Fitting a nanobody to a winged helix-turn-helix domain

How does a protein grip a surface that offers so little grease? This site, on a winged helix-turn-helix domain-containing protein from Actinomycetes, is mostly helical. A valine and a few alanines lie among histidines, hydroxyl groups and charges of both signs, and any polar group a binder covers must give up water, ideally for a new partner.

The target sequence: MPTRPGQHGPGTLGSDGDQVLSVGRISIDLRAREVTVAGRETALTRKEFNLLAQLAGAPGVVFRREQIFAEVWGYSSEGASHTLEVHIASLRAKLGLPGVIETVRGIGYRLSTKAVG

The starting nanobody, 124 residues long: EVQLVESGGGLVRAGGSLRLSCAASLRTFFSSNDVVGWFRQDPGKEREFVAAILWGSDNTSYPDSVKGRFTISKDNARNAVYLQMNNLKPEDTAVYYCAVAVVDDDDDDQEGYWGQGTQVTVSS

Here is the predicted structure of the unmutated complex.
Amino acid sequence: MPTRPGQHGPGTLGSDGDQVLSVGRISIDLRAREVTVAGRETALTRKEFNLLAQLAGAPGVVFRREQIFAEVWGYSSEGASHTLEVHIASLRAKLGLPGVIETVRGIGYRLSTKAVG
Amino acid sequence: EVQLVESGGGLVRAGGSLRLSCAASLRTFFSSNDVVGWFRQDPGKEREFVAAILWGSDNTSYPDSVKGRFTISKDNARNAVYLQMNNLKPEDTAVYYCAVAVVDDDDDDQEGYWGQGTQVTVSS
Repeated sequence: MPTRPGQHGPGTLGSDGDQVLSVGRISIDLRAREVTVAGRETALTRKEFNLLAQLAGAPGVVFRREQIFAEVWGYSSEGASHTLEVHIASLRAKLGLPGVIETVRGIGYRLSTKAVG
Repeated sequence: EVQLVESGGGLVRAGGSLRLSCAASLRTFFSSNDVVGWFRQDPGKEREFVAAILWGSDNTSYPDSVKGRFTISKDNARNAVYLQMNNLKPEDTAVYYCAVAVVDDDDDDQEGYWGQGTQVTVSS
């Protein structure tokens, strides 16, 4: 047998660096779907995890509301439900890092590179 | 079925204080993973995040615009959440809404429950 079945991950990612995101005190293990804040495990729902992982994929970059909905909820409409706002508020409270998720009024949200200190 | 009821709004002079309350009308318990928040809205604008608290802990979150002036708190016995607003400014004038995220690990389309709002008016 010239080759052995591989040790590569199950996803479409091309490198192990893409499996762990670190932004200041937040560490996100994409493969294990685990989040730590200052070394403490932080329990997130599936949507909260996906939301955080999206923002942490490009710290400091503003993600538009429509982009966030498309990537986390699929093609869902925003509607009058304020679903995104509730999930952002929940994520803020669970992370417990003041200012870590910034609202850019009228546009969307970003993960702050300044507040993680 | 859960309905949230806000109270405590009113007219106050700049520099004054108000305390808002939010209580669930039919459901008397929040779970440890539930997050209760306050939002505010001017006519014709999107709702602005004001404060949030994780029910199972003391974790809170505030934007810079209210930090140090507003305090969110909870009362487990009354199944209620409060927003203490101090040193009020005219720009704090808005309708204030309470919202809760009832969090479930299996809920893909979780939506919050919202109250009807209470008006806060700060005169200069």

Numbering runs straight along each chain, with no antibody scheme. All structures and binding effects here are computed predictions, not laboratory measurements. Each mutant is compared with the parent sequence, meaning the best design up to that point.

1. Is predicted binding gained or reduced with Leu54Ile and Asp109Gly? Reduced. In the parent, Leu54 of CDR2 rests against the target's Lys94, while Asp109 of CDR3 has no lasting partner. The mutant cannot be placed reliably on the target, so neither change can be singled out.

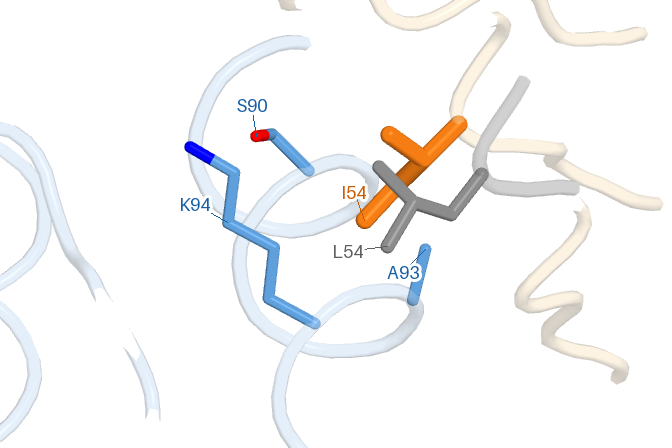
Leu54Ile beside the target's Ser90, Ala93 and Lys94, with the old side chain gray, the new one orange and target residues blue. Here and below, any dashes link polar atoms that lie close in one sampled model; the discussion ignores those that don't recur across predictions.

2. Should a mutant with Asn33Phe and Asp104Phe bind better or worse than the parent? Worse, by prediction. Asn33 of CDR1 only grazes the target's Lys94, and Asp104 of CDR3 holds no steady contact. The new aromatic rings may have little to bury themselves against, but the mutant has no dependable binding position in which to check.

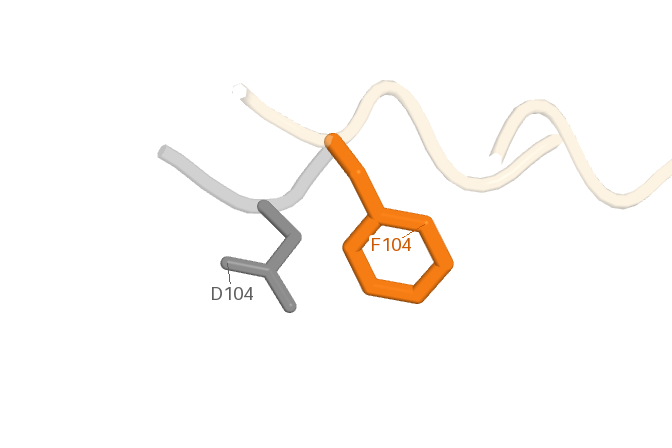
Asp104Phe, with no target residue near enough to draw.

3. Any predicted benefit from Asn59Ser and Glu111Tyr? No benefit, no harm. Ser59 in CDR2 hydrogen-bonds to the backbone of the target's Ala93, which asparagine merely brushed. Tyr111 in CDR3 leans on the target's Ser81 just as glutamate did. The parent stays.

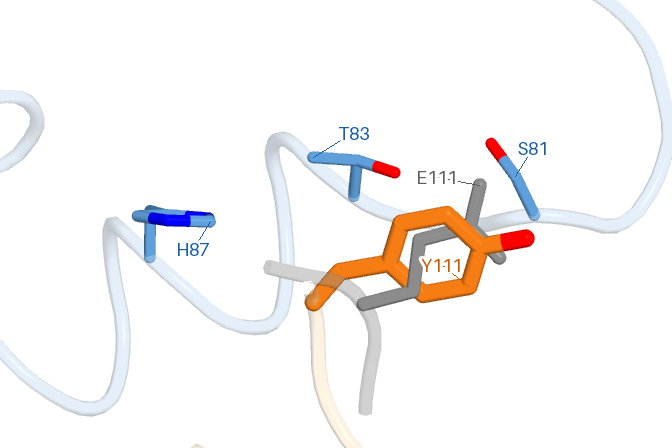
Glu111Tyr with the target's Ser81, Thr83 and His87.

4. Is the computed effect of Ser61Asn and Asp109Tyr on affinity enhancing, neutral or detrimental? Detrimental. Ser61 of CDR2 lies against the target's Arg92, and Asp109 has no regular contact to lose. Both side chains grow, but the mutant's placement is too uncertain to show which causes trouble.

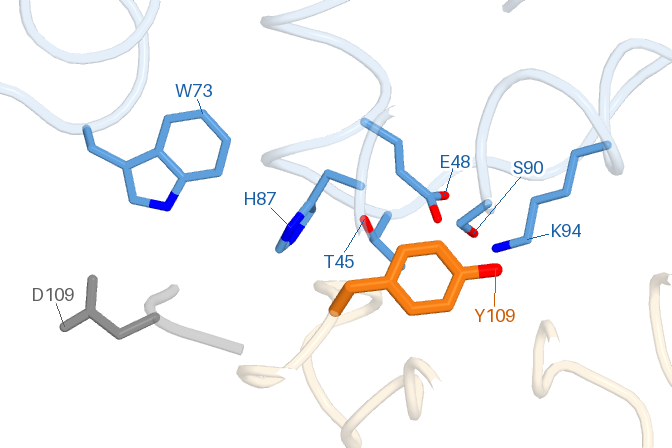
Asp109Tyr laid onto the earlier design's pose, near the target's Thr45, Glu48, His87 and Lys94.

5. With Gln110Glu and Gly112Asp in CDR3, does modelled binding rise or fall? It rises sharply. Gln110 simply lay against the target's His87; Glu110 keeps that contact and hydrogen-bonds to both His87 and the target's Thr45. Gly112 skimmed the target's Val86, whereas Asp112 settles against the target's Thr83 and hydrogen-bonds to it. In the framework, the binder's Arg47 trades the target's His82 for a salt bridge with Glu85. Carboxylates are good acceptors for hydroxyl and imidazole donors, which plausibly explains the gain, though the credit is shared. Both changes enter the parent sequence.

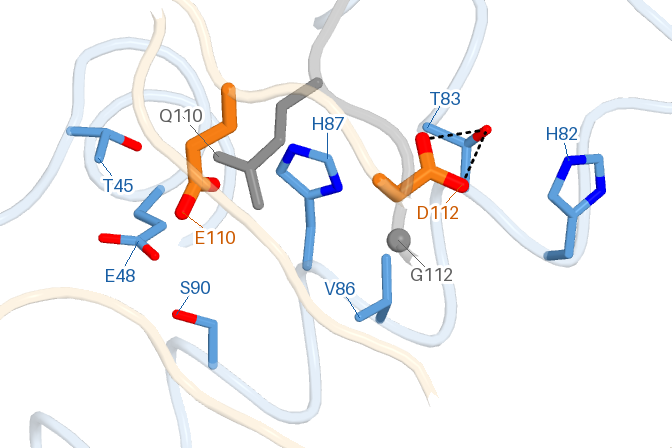
Gln110Glu and Gly112Asp among the target's Thr45, Thr83, Val86 and His87.

6. Is a mutant carrying Ala99Val and Ala101Ser expected to bind more tightly or more weakly? Much more weakly. Both CDR3 alanines lightly touch the target's Val86, and the mutant finds no convincing fit. Valine may crowd the base of the loop, or serine's hydroxyl may suit a nonpolar neighbor poorly.

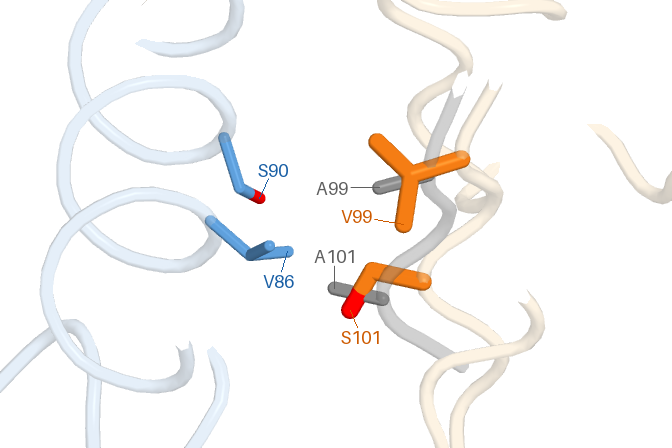
Ala99Val and Ala101Ser near the target's Val86 and Ser90.

7. Does Leu54Gln bring any benefit? Yes, a predicted one. Glutamine lies against the target's Lys94 as leucine did. Elsewhere, the binder's Arg47 returns to the target's His82 with a hydrogen bond, while its Asn59 loses one to the backbone of the target's Ala93. An amide may be more comfortable than a hydrocarbon beside a charged lysine, although the contacts at position 54 show no new bond. The change is carried forward.

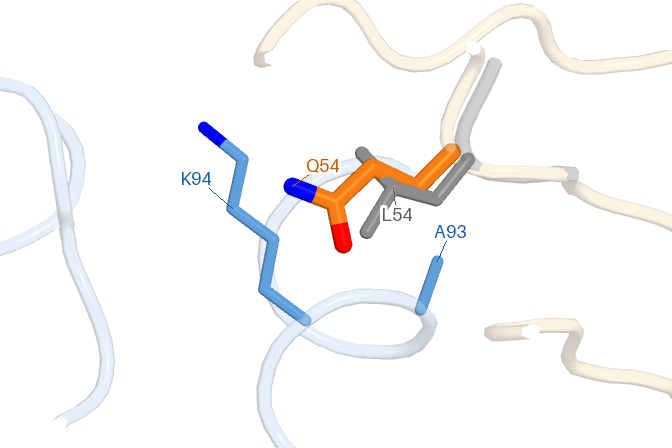
Leu54Gln next to the target's Ala93 and Lys94.

8. How do Ala101Leu and Val103Tyr rate for predicted affinity: enhancing, neutral or detrimental? Enhancing. These CDR3 positions keep their partners on the target, Val86 and His87 for position 101 and Thr45 for 103, and the larger side chains probably cover them more fully. The binder's Asp108 also gains a backbone hydrogen bond with the target's Arg46, while Val35 in CDR1 loses the target's Ala93 and Lys94. The pair joins the parent, with their separate contributions unknown.

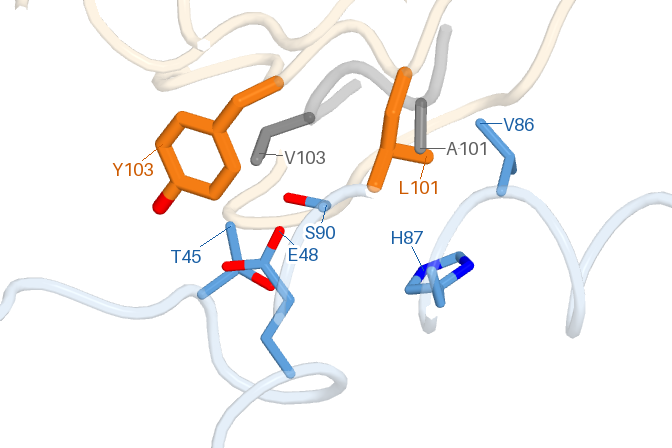
Ala101Leu and Val103Tyr with the target's Thr45, Val86 and His87.

9. Do Thr60Asn and Asp109Tyr gain or lose predicted binding? Neither; it is about unchanged. Position 60 in CDR2 stays at the fringe, near the target's Ala93. Asp109 by now forms a salt bridge with the target's Lys47, which tyrosine gives up without finding a replacement. The backbone bond between the binder's Asp108 and the target's Arg46 goes too. These exposed links may be worth little, and the parent is kept.

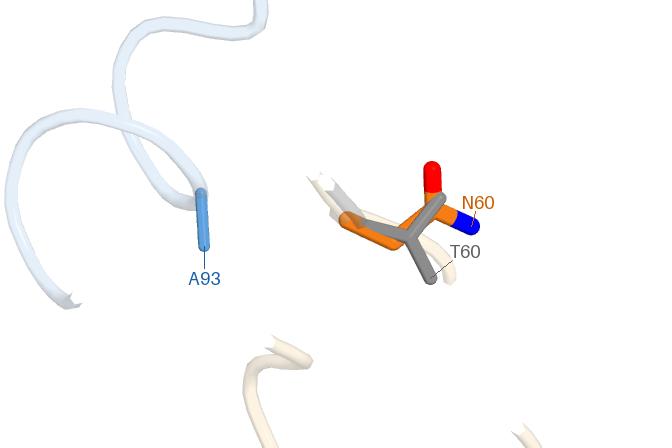
Thr60Asn near the target's Ala93.

10. Would a Val100Pro, Leu101Tyr mutant bind better or worse in the model? Far worse. Val100 of CDR3 just reaches the target's Val86, and Leu101 covers both Val86 and His87. No credible arrangement emerges for the mutant. Proline could distort the loop's backbone, and tyrosine could be too large for leucine's space.

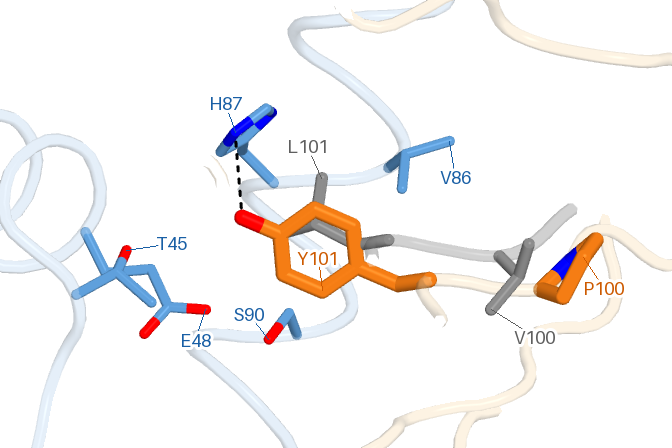
Val100Pro and Leu101Tyr by the target's Val86, His87 and Ser90.

11. Is there any computed advantage to Asn33Asp and Ser61Ala? None, and no penalty. Asp33 remains at the edge of the target's Lys94 without forming a salt bridge. Ala61 meets the target's Arg92 as serine did, suggesting that the hydroxyl is dispensable. The parent stands.

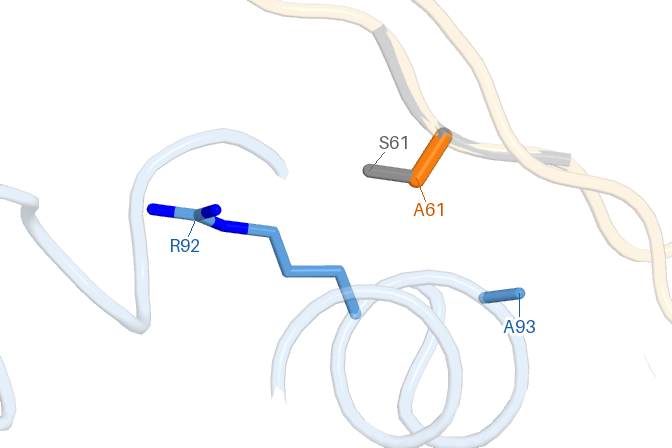
Ser61Ala beside the target's Arg92 and Ala93.

12. Are Ser61Val and Leu101Val enhancing, neutral or detrimental for predicted affinity? Detrimental. Val61 reaches the target's Ala93 as well as Arg92, Val101 still meets the target's Val86 and His87, and the binder's Val35 and Ala99 pick up contacts. Added contacts do not explain a loss. Perhaps valine, branched close to the backbone, fits awkwardly at one or both positions.

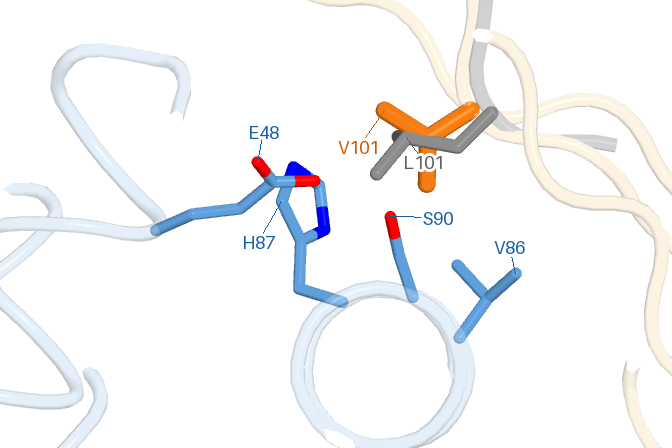
Leu101Val with the target's Val86, His87 and Ser90.

13. Is computed binding gained or reduced by Asn59Ile and Asp112Trp? Greatly reduced. Asn59 has only a glancing hold on the target's Ala93 and Lys94, but Asp112 hydrogen-bonds to the target's Thr83 and nestles against Val86. The mutant cannot be positioned with any certainty. Replacing that small acceptor with a bulky indole is the likelier cause, though it is not tested alone.

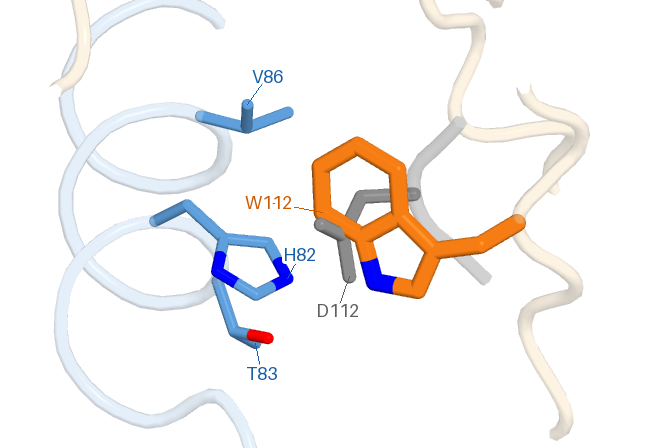
Asp112Trp near the target's His82, Thr83 and Val86.

14. Should Ser61Ile with Asp112Ile bind better or worse than the parent? Predicted binding drops steeply. Ile112 still touches the target's Thr83 and Val86 but cannot hydrogen-bond, and Ile61 spreads from the target's Arg92 onto Ala93. The framework suffers too: Phe39 leaves the target's Ala89, and Glu46 loses its salt bridge to the target's Arg65 and its bond to the backbone of Gly106. Nonpolar bulk seems a poor substitute here, and may shift the whole binder.

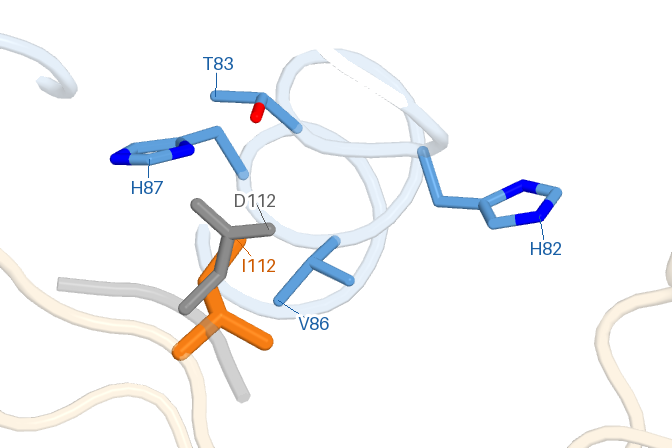
Asp112Ile among the target's His82, Thr83, Val86 and His87.

15. Any predicted benefit from Ser61Asn and Glu110Tyr? None; the pair is a liability. Asn61 adds hydrogen bonds to the target's backbone at Arg92 and Leu97. Tyr110 removes a like charge from beside the target's Glu48, but surrenders the hydrogen bonds to Thr45 and His87. The binder's Tyr103 also leaves the target's Thr45, and its Asp108 loses a salt bridge to the target's Arg46. The CDR3 losses may outweigh the new bonds, or asparagine may itself be too large.

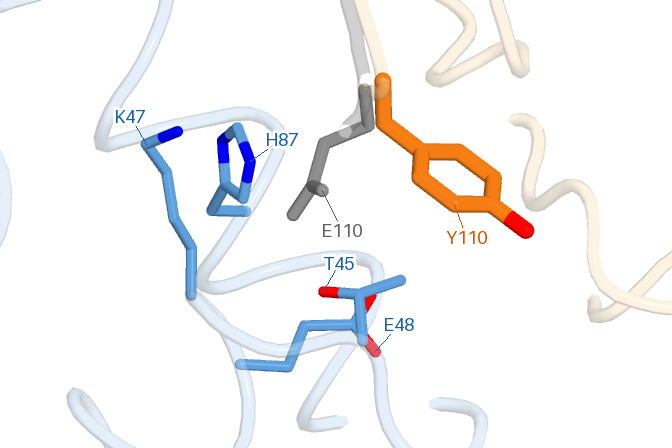
Glu110Tyr with the target's Thr45, Lys47, Glu48 and His87.

16. Does Ser61Asp enhance modelled affinity, leave it alone or harm it? It harms it. Aspartate keeps serine's contact with the target's Arg92 and even adds a salt bridge, so the contacts alone do not account for the result. Stripping water from a carboxylate in a tight spot may cost more than the bridge returns. Limited room would also fit the earlier mutants, in which alanine is tolerated while asparagine, valine and isoleucine appear only in weaker designs.

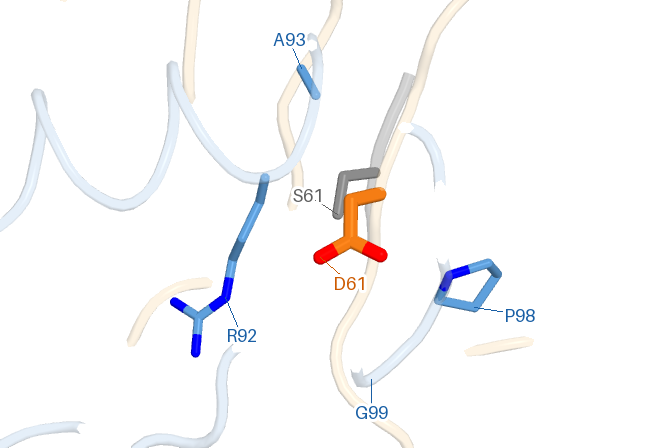
Ser61Asp near the target's Arg92, Ala93, Pro98 and Gly99.

The best design overall is mutant 8, which carries Leu54Gln, Ala101Leu, Val103Tyr, Gln110Glu and Gly112Asp. It is predicted to bind far better than the starting nanobody, and its interface is modelled with confidence.

Its sequence: EVQLVESGGGLVRAGGSLRLSCAASLRTFFSSNDVVGWFRQDPGKEREFVAAIQWGSDNTSYPDSVKGRFTISKDNARNAVYLQMNNLKPEDTAVYYCAVLVYDDDDDDEEDYWGQGTQVTVSS

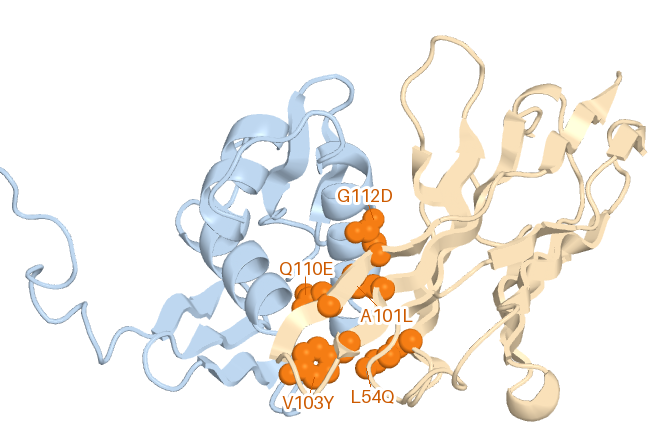
The whole final complex, with the target pale blue, the binder pale orange and side chains that differ from the start as orange spheres.

What does this target want from a binder? The predictions favor carboxylates in CDR3: Glu110 for the target's Thr45 and His87, and Asp112 for its Thr83. Beside them, they favor leucine at 101 over the target's Val86 and His87, together with tyrosine at 103 against Thr45. In CDR2, they favor polar glutamine at 54 by the target's Lys94, and a small serine or alanine at 61 by Arg92.

The framework supplies further contacts, though no mutant tests them directly. The binder's Phe39 and Phe49 flank the target's Ala89, its Arg47 pairs with the target's Glu85, and its Glu46 with the target's Arg65.

The predictions disfavor replacing the acids at 110 and 112 with aromatic or greasy groups, enlarging position 61, and disturbing the stretch from 99 to 101 with proline or ill-fitting side chains. Most of that evidence comes from paired changes, so it points to likely causes. An extra contact, even a salt bridge, is no guarantee of better predicted binding.